Biochemist: The target is ferredoxin: MTSTTTQQQLFQYLEDRFSCAQACTACARACALRASLAASDGTAEEELVRRKGILCAEVCDATCRVLSEQGPADEAGVRVRLEWCRTVCLECAHAFDGQPGAEDGAKACRECAQSCTDLLASLA

The starting minibinder is: DRPERLLRRLARSEEDQPERSEALTRLLDRLRRAGGDDDDGAERRRLIRRSIDRTADPLRRLRESIRLVIRIAQRQ

Predicted complex (target, then binder):
Amino acid sequence: MTSTTTQQQLFQYLEDRFSCAQACTACARACALRASLAASDGTAEEELVRRKGILCAEVCDATCRVLSEQGPADEAGVRVRLEWCRTVCLECAHAFDGQPGAEDGAKACRECAQSCTDLLASLA
Amino acid sequence: DRPERLLRRLARSEEDQPERSEALTRLLDRLRRAGGDDDDGAERRRLIRRSIDRTADPLRRLRESIRLVIRIAQRQ
């Protein structure tokens, strides 16, 4: 077997898909952890962190599951999933910005959003 | 070369995931015991555990599928 441009594109896609699944996993866990630590004192900022963190964790969990499936021709569905995941991650990162203890989560969210962008480019 | 690098990444991920998942599970159990037993705290800890547990299996399946695709591509 010889390496070809098509085969190299396949391996690049597999790398991007795996990187995105890893980033979604890290983001889901960081968001769930930060949401679990949100104070129940009811401040608007802590409630937003909790709600966005929970949503982002659930969306990243679902995205990771989609990326684990061997779908033969579901490219359009994967694109919609990745675009949504990217949106949710960036909104969560904005909610985490400036909030105590949310720095790791905000970084994980932005890295996950970037991985979605990279994978979307690889689908072309 | 690229397939070999990817296979090494998969192997490292496999080693990290089982250990990391167990460590996170133990941490969550400690937080449950230390963080109070009210319904809100318990619900939040269950959410965290569910999210962490749910990511481990998809990553295992993805590693397996990528290995298969690489094997098929290398045979032509």

Structural biologist: All structures and binding outcomes here are computed predictions, and none has been measured.

Biochemist: What happens with p.Ala56Ser/p.Leu59Asn/p.Arg75Gln in the binder?

Structural biologist: Binder Leu59 rests on target Phe18 and Ala21, binder Ala56 grazes target Arg29, and binder Arg75 has no steady partner. The variant is inferior to the start by the score, with no reliable pose. Polar asparagine may suit that hydrophobic patch poorly.

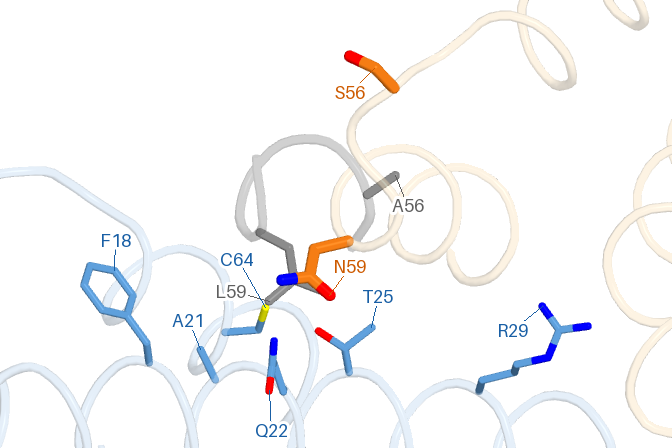
Binder p.Leu59Asn/p.Ala56Ser is shown with old side chains gray, new ones orange, and target residues including Phe18, Ala21 and Arg29 blue. The close-ups each come from a single predicted structure, whose polar contacts are dashed; a bond that most other predictions lack is treated as absent in the text.

Biochemist: And p.Arg2Tyr/p.Arg5Asn/p.Ala56Gln?

Structural biologist: Binder Arg2 hydrogen-bonds to target Gln8 and Gln12, touches Phe11 and salt-bridges Glu15; the other two make little contact. By the score this is inferior, and its placement is uncertain. Losing the charge pair could contribute.

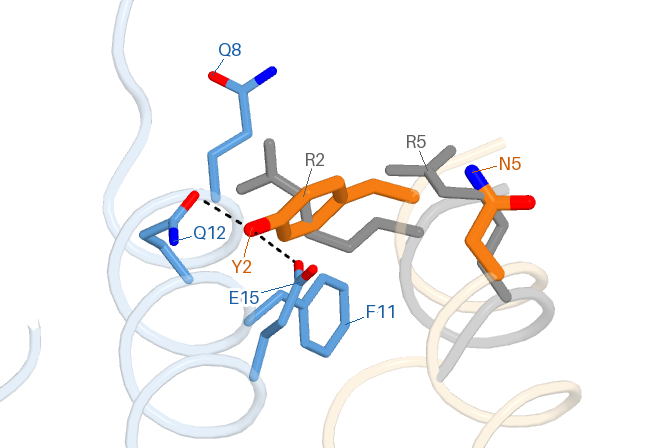
Binder p.Arg2Tyr/p.Arg5Asn appears with target Gln8, Phe11, Gln12 and Glu15.

Biochemist: What about p.Leu47Gln/p.Arg61Ser/p.Leu62His?

Structural biologist: Binder Leu47 touches target Ile54, binder Arg61 bonds with target Ser68 and Glu69, and binder Leu62 meets target Arg17, Phe18 and Ser68. The result is far inferior, without a dependable pose. Removing two hydrophobic side chains and a salt bridge together probably costs too much.

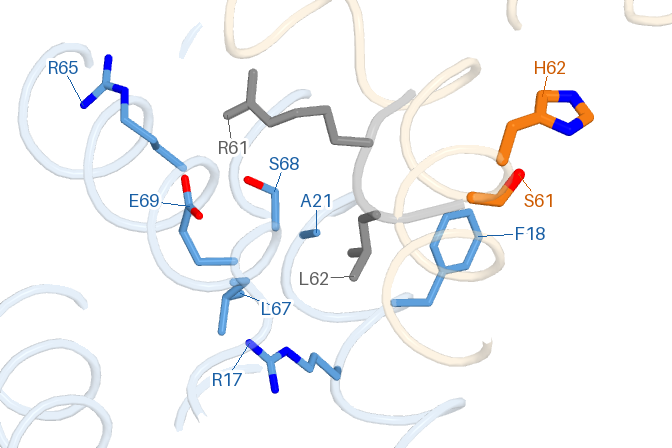
Binder p.Leu62His/p.Arg61Ser is overlaid on the starting pose beside target Phe18, Ser68 and Glu69.

Biochemist: How does p.Pro3Val/p.Ser51Gly fare?

Structural biologist: Binder Pro3 lies against target Phe11, while binder Ser51 skims target Ala28, Ala32 and Asp61. It scores as inferior, so the start remains the incumbent. No clear pose emerges; glycine might loosen the binder's second helix.

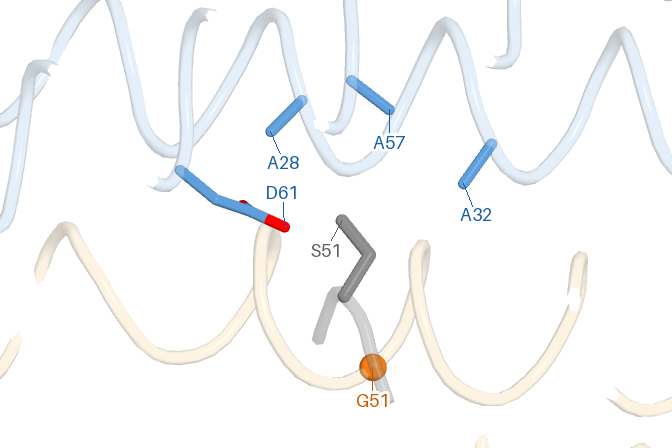
Binder p.Ser51Gly is overlaid on the starting pose near target Ala28, Ala32 and Asp61.

Biochemist: And p.Pro58Ser/p.Leu59Met?

Structural biologist: In the second helix, binder Pro58 contacts target Cys64 and Arg65, and binder Leu59 contacts target Phe18 and Ala21. This variant is far superior by the score and becomes the incumbent. Serine retains target Cys64, while methionine keeps leucine's partners and adds target Gln22 and Cys64. Longer reach and relief of a proline-strained helix are both plausible, but their effects cannot be separated.

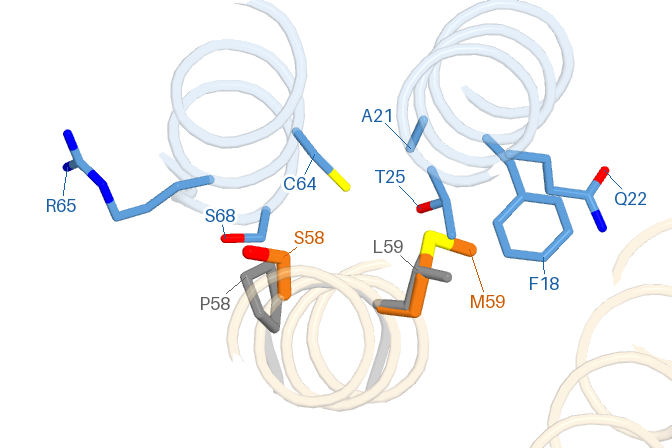
Binder p.Leu59Met/p.Pro58Ser appears with target Phe18, Ala21, Gln22 and Cys64.

Biochemist: What does p.Leu6His/p.Ser51His do?

Structural biologist: Binder Leu6, in the first helix, sits against target Leu14 and Glu15; binder Ser51 brushes target Ala28, Arg29, Ala32 and Asp61. The pair is far inferior to the incumbent and cannot be placed confidently. Polar rings may fit poorly at either site.

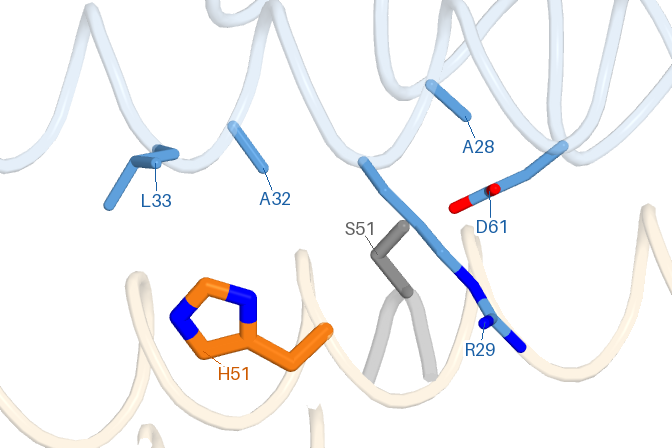
Binder p.Ser51His is overlaid on the incumbent's pose near target Arg29, Ala32 and Asp61.

Biochemist: And p.Ile52Asn/p.Ser58Lys?

Structural biologist: Binder Ile52 makes a backbone hydrogen bond with target Arg29, and binder Ser58 touches target Cys64. The score rates this far inferior, and the pose is unresolved. Lysine could be crowded, or repelled by target Arg65.

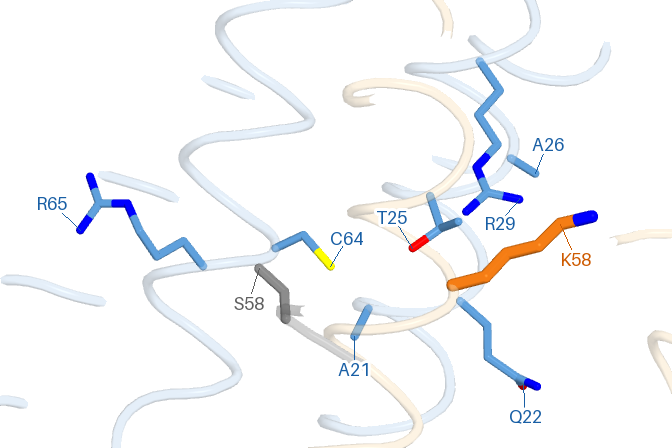
Binder p.Ser58Lys is overlaid on the incumbent's pose beside target Cys64 and Arg65.

Biochemist: What about p.Leu31Ile/p.Ile66Leu?

Structural biologist: Binder Leu31 meets target Leu37, and binder Ile66 covers target Leu14 and Phe18. The variant is about level by the score, so the incumbent stays. The new isoleucine shifts to target Leu33 and the new leucine keeps both partners, suggesting that similar hydrophobic shapes are tolerated.

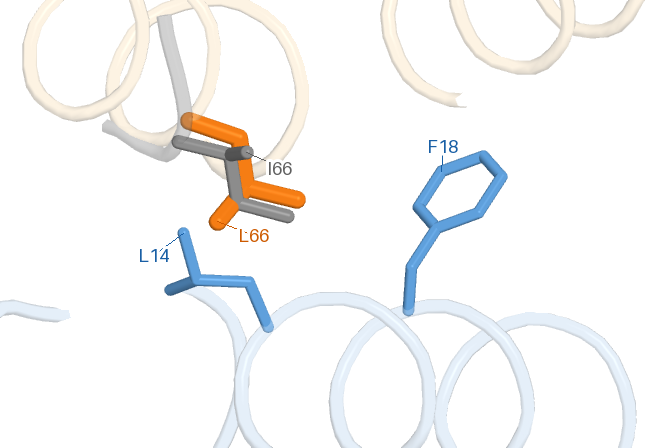
Binder p.Ile66Leu appears with target Leu14 and Phe18.

Biochemist: How about p.Ser51His/p.Ser58Pro/p.Met59Leu?

Structural biologist: Binder Ser51 lies lightly against target Arg29 and its neighbors, binder Ser58 touches target Cys64, and binder Met59 spans target Phe18, Ala21, Gln22 and Cys64. This proves far inferior, with no trustworthy pose. It undoes the earlier gain, and histidine may add crowding.

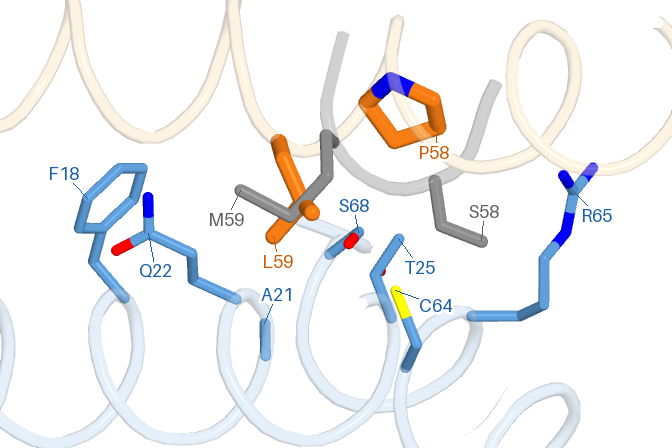
Binder p.Met59Leu/p.Ser58Pro is drawn with target Phe18, Gln22 and Cys64.

Biochemist: And p.Asp40Glu/p.Met59Asp/p.Leu62Lys?

Structural biologist: Binder Asp40 only grazes target Ser40, whereas binder Met59 and Leu62 both press against target Phe18. By the score it is far inferior, and its placement is unreliable. Putting charges on that hydrophobic surface probably carries a heavy desolvation cost.

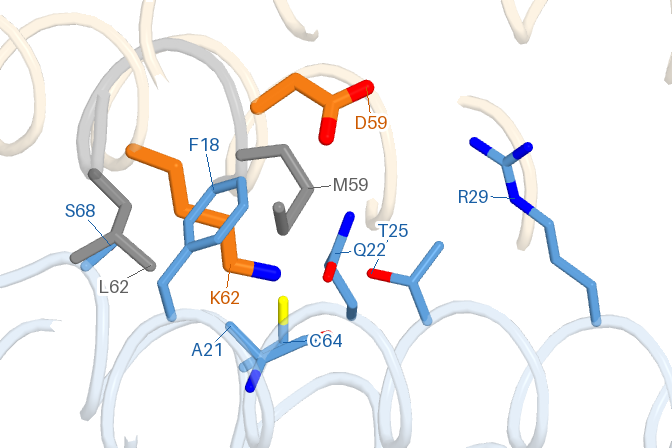
Binder p.Leu62Lys/p.Met59Asp is overlaid on the incumbent's pose near target Phe18, Ala21 and Ser68.

Biochemist: What comes of p.Leu47Ser/p.Ser65Asp/p.Ile70Phe?

Structural biologist: Binder Leu47 contacts target Ala32. Binder Ser65 skims target Ser68 and Gln70, and binder Ile70 skims target Phe11 and Leu14. The combination is far inferior, lacking a clear pose. Lost leucine packing is one possible cause, alongside the added charge and bulk.

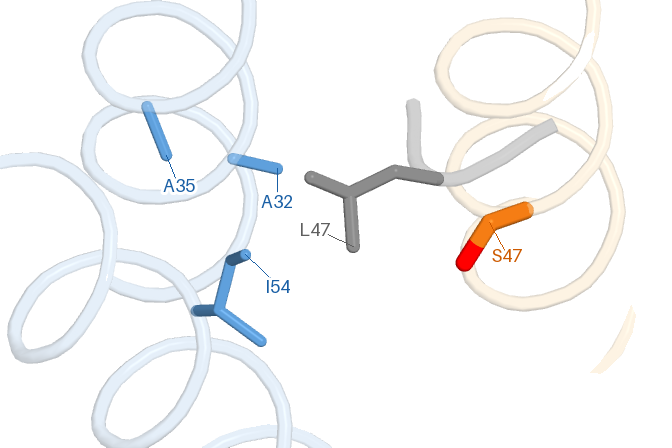
Binder p.Leu47Ser is overlaid on the incumbent's pose beside target Ala32, Ala35 and Ile54.

Biochemist: And p.Pro3Ala/p.Ser58Pro?

Structural biologist: Binder Pro3 rests on target Phe11, and binder Ser58 on target Cys64. The score puts this far below the incumbent. Both contacts survive and the new proline adds target Arg65, though binder Ile52 loses its hydrogen bond. Contacts explain little here; proline may distort the second helix.

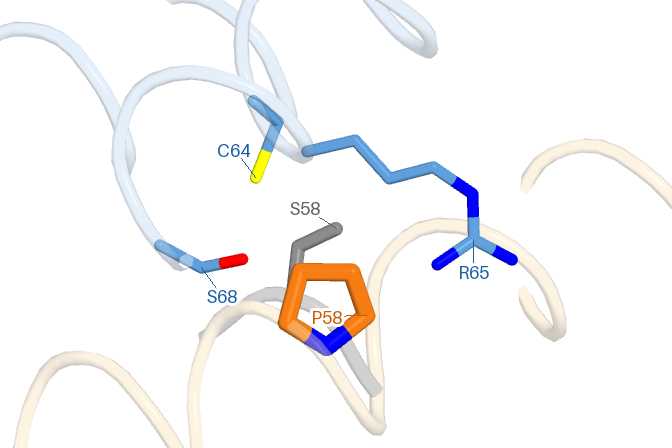
Binder p.Ser58Pro appears with target Cys64, Arg65 and Ser68.

Biochemist: How does p.Arg20Ile/p.Leu47Phe fare?

Structural biologist: Binder Arg20 hardly reaches target Arg29, and binder Leu47 touches target Ala32. Superior by the score, this becomes the incumbent. Isoleucine remains peripheral, but phenylalanine spans target Ala32, Ile54, Ala57 and Glu58, and binder Arg54 gains a salt bridge to target Asp61. The ring may help by bridging target helices, although it is not tested alone.

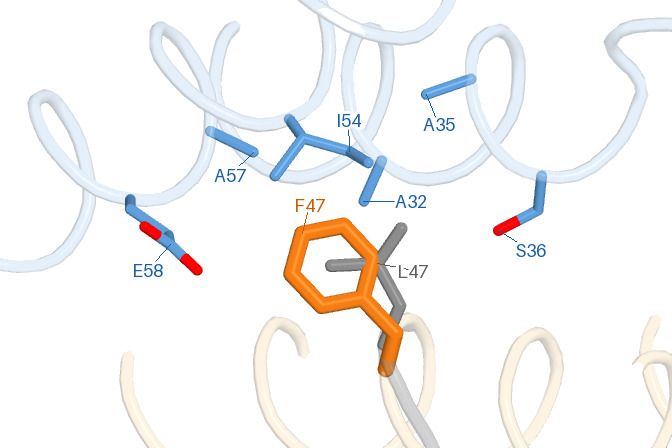
Binder p.Leu47Phe is drawn with target Ala32, Ile54, Ala57 and Glu58.

Biochemist: What about p.Ser13Val/p.Gln76Asp?

Structural biologist: Binder Ser13 brushes target Phe18 and Gln22; the binder's terminal Gln76 has no stable contact. This is far inferior. Valine settles against target Phe18 and aspartate stays free, while packing is lost between binder Arg2 and target Glu15, and between binder Ile52 and target Arg29. Those shifts do not clearly explain so large a drop.

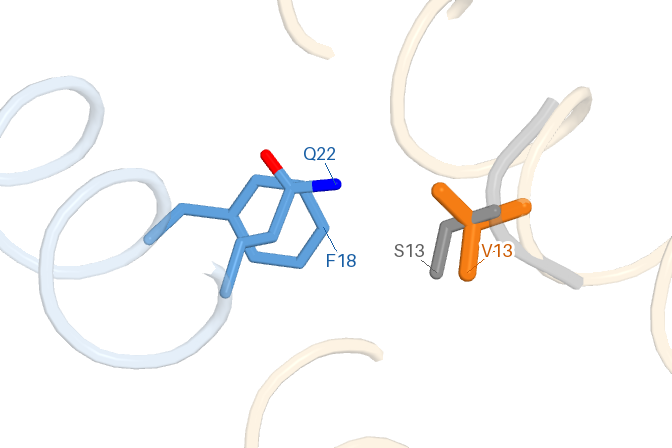
Binder p.Ser13Val appears with target Phe18 and Gln22.

Biochemist: And p.Pro3Ala/p.Leu31Met/p.Ala73Ile?

Structural biologist: Binder Pro3 and Ala73 both touch target Phe11, while binder Leu31 grazes target Leu33 and Leu37. The variant scores as superior, and all three mutations carry forward. Alanine keeps target Phe11, methionine stays marginal, and isoleucine reaches target Gln7, Leu10 and Phe11. That broader hydrophobic coverage is a plausible, unisolated cause.

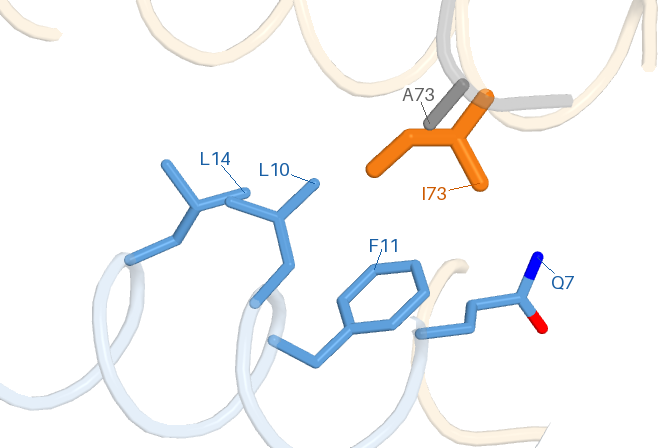
Binder p.Ala73Ile is drawn with target Gln7, Leu10 and Phe11.

Biochemist: What does p.Arg8Glu/p.Ile52Ala/p.Val69Gln do?

Structural biologist: Binder Arg8 has no steady partner, binder Ile52 touches and hydrogen-bonds to target Arg29, and binder Val69 meets target Leu14. By the score this is superior, making it the incumbent. Glutamate stays free, alanine scarcely reaches target Arg29, and glutamine retains target Leu14. Binder Leu24 and Thr55 gain packing against target Arg29 and Asp61, respectively. The helices may settle differently, but the contacts offer no clear explanation.

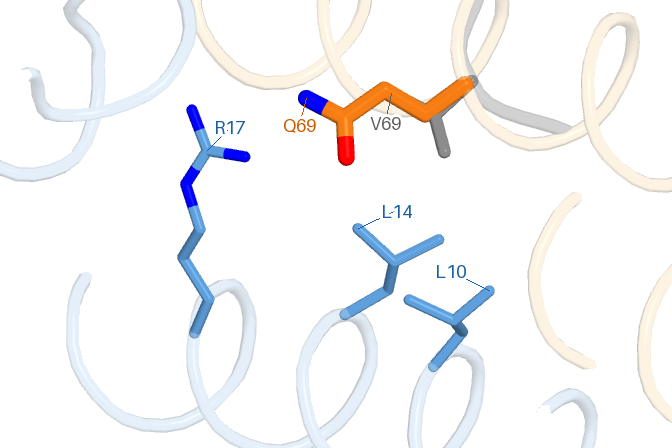
Binder p.Val69Gln appears with target Leu10, Leu14 and Arg17.

Biochemist: And p.Ser51Ile/p.Ser58Pro?

Structural biologist: Binder Ser51 now hydrogen-bonds to target Arg29 and Asp61, and binder Ser58 still touches target Cys64. The pair is far inferior by the score. Isoleucine contacts target Ala28, Arg29, Ala32, Ala57 and Asp61, and proline adds target Arg65. However, serine's hydrogen bonds vanish and binder Arg54 approaches the like-charged target Arg65. These costs, or proline strain, may outweigh the extra packing.

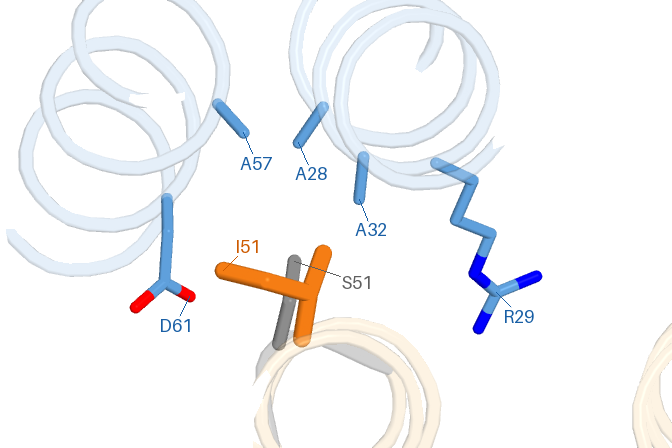
Binder p.Ser51Ile is drawn with target Arg29, Ala32 and Asp61.

Biochemist: How about p.Leu6Met/p.Ser65Thr?

Structural biologist: Binder Leu6 lies on target Leu14 and Glu15, and binder Ser65 hydrogen-bonds to target Arg17. The score is essentially unchanged, so neither mutation is kept. Methionine trades target Leu14 for Phe18; threonine bonds instead to the backbone of target Ser68 and touches Gln70. The exchanges seem to balance.

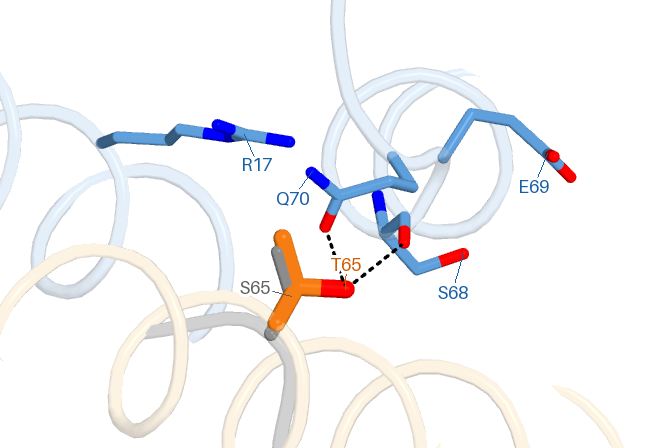
Binder p.Ser65Thr appears with target Arg17, Ser68 and Gln70.

Biochemist: And p.Thr55Met/p.Leu62Trp?

Structural biologist: Binder Thr55 contacts target Thr25 and Asp61 and hydrogen-bonds to Arg29; binder Leu62 meets target Arg17, Phe18 and Ser68. This comes out far inferior. Methionine adds target Ala28 but forfeits the hydrogen bond. Tryptophan gains target Ala21, Cys64 and Leu67 but leaves Phe18, and binder Phe47 loses target Ala57 and Glu58. The added bulk may displace neighboring contacts.

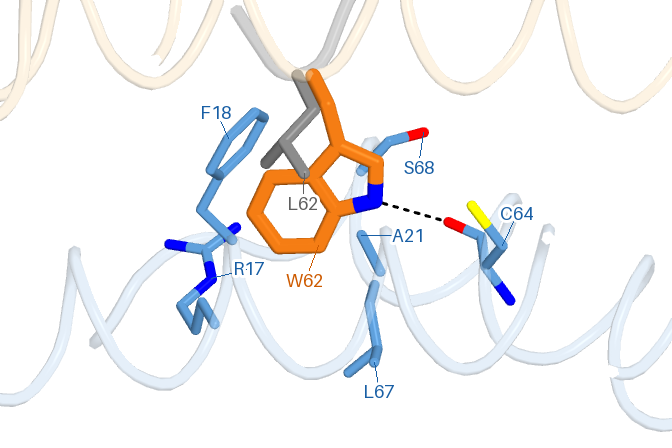
Binder p.Leu62Trp is drawn with target Arg17, Phe18, Cys64 and Leu67.

Biochemist: Which design is best overall?

Structural biologist: It is the incumbent, with this sequence: DRAERLLERLARSEEDQPEISEALTRLLDRMRRAGGDDDDGAERRRFIRRSADRTADSMRRLRESIRLQIRIIQRQ

It carries p.Pro3Ala/p.Arg8Glu/p.Arg20Ile/p.Leu31Met/p.Leu47Phe/p.Ile52Ala/p.Pro58Ser/p.Leu59Met/p.Val69Gln/p.Ala73Ile. It is far superior to the start by the score, with a confidently predicted interface.

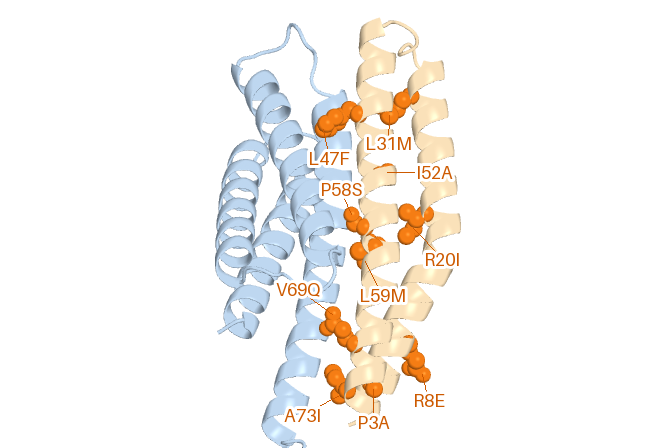
The whole complex shows the target pale blue and the binder pale orange, with side chains that differ from the start as orange spheres.

Biochemist: What does this target want from a binder?

Structural biologist: The predictions favor hydrophobic coverage of target Phe11, Leu14 and Phe18 by binder Leu6, Leu10, Met59, Leu62, Ile66, Ile70 and Ile73, plus an aromatic ring at binder position 47 between target Ala32 and Ile54. They also favor small polar binder residues in the middle: Ser51 and Thr55 beside target Arg29 and Asp61, and binder Ser58 against target Cys64. Binder Arg2 supplies a salt bridge to target Glu15.

The predictions argue against proline or lysine at binder position 58, glycine or bulk at 51, polar or charged replacements at 47, 59 and 62, and enlarging 55 and 62 together. Because the mutations come in groups, each preference is an inference, and extra contacts alone do not ensure stronger predicted binding.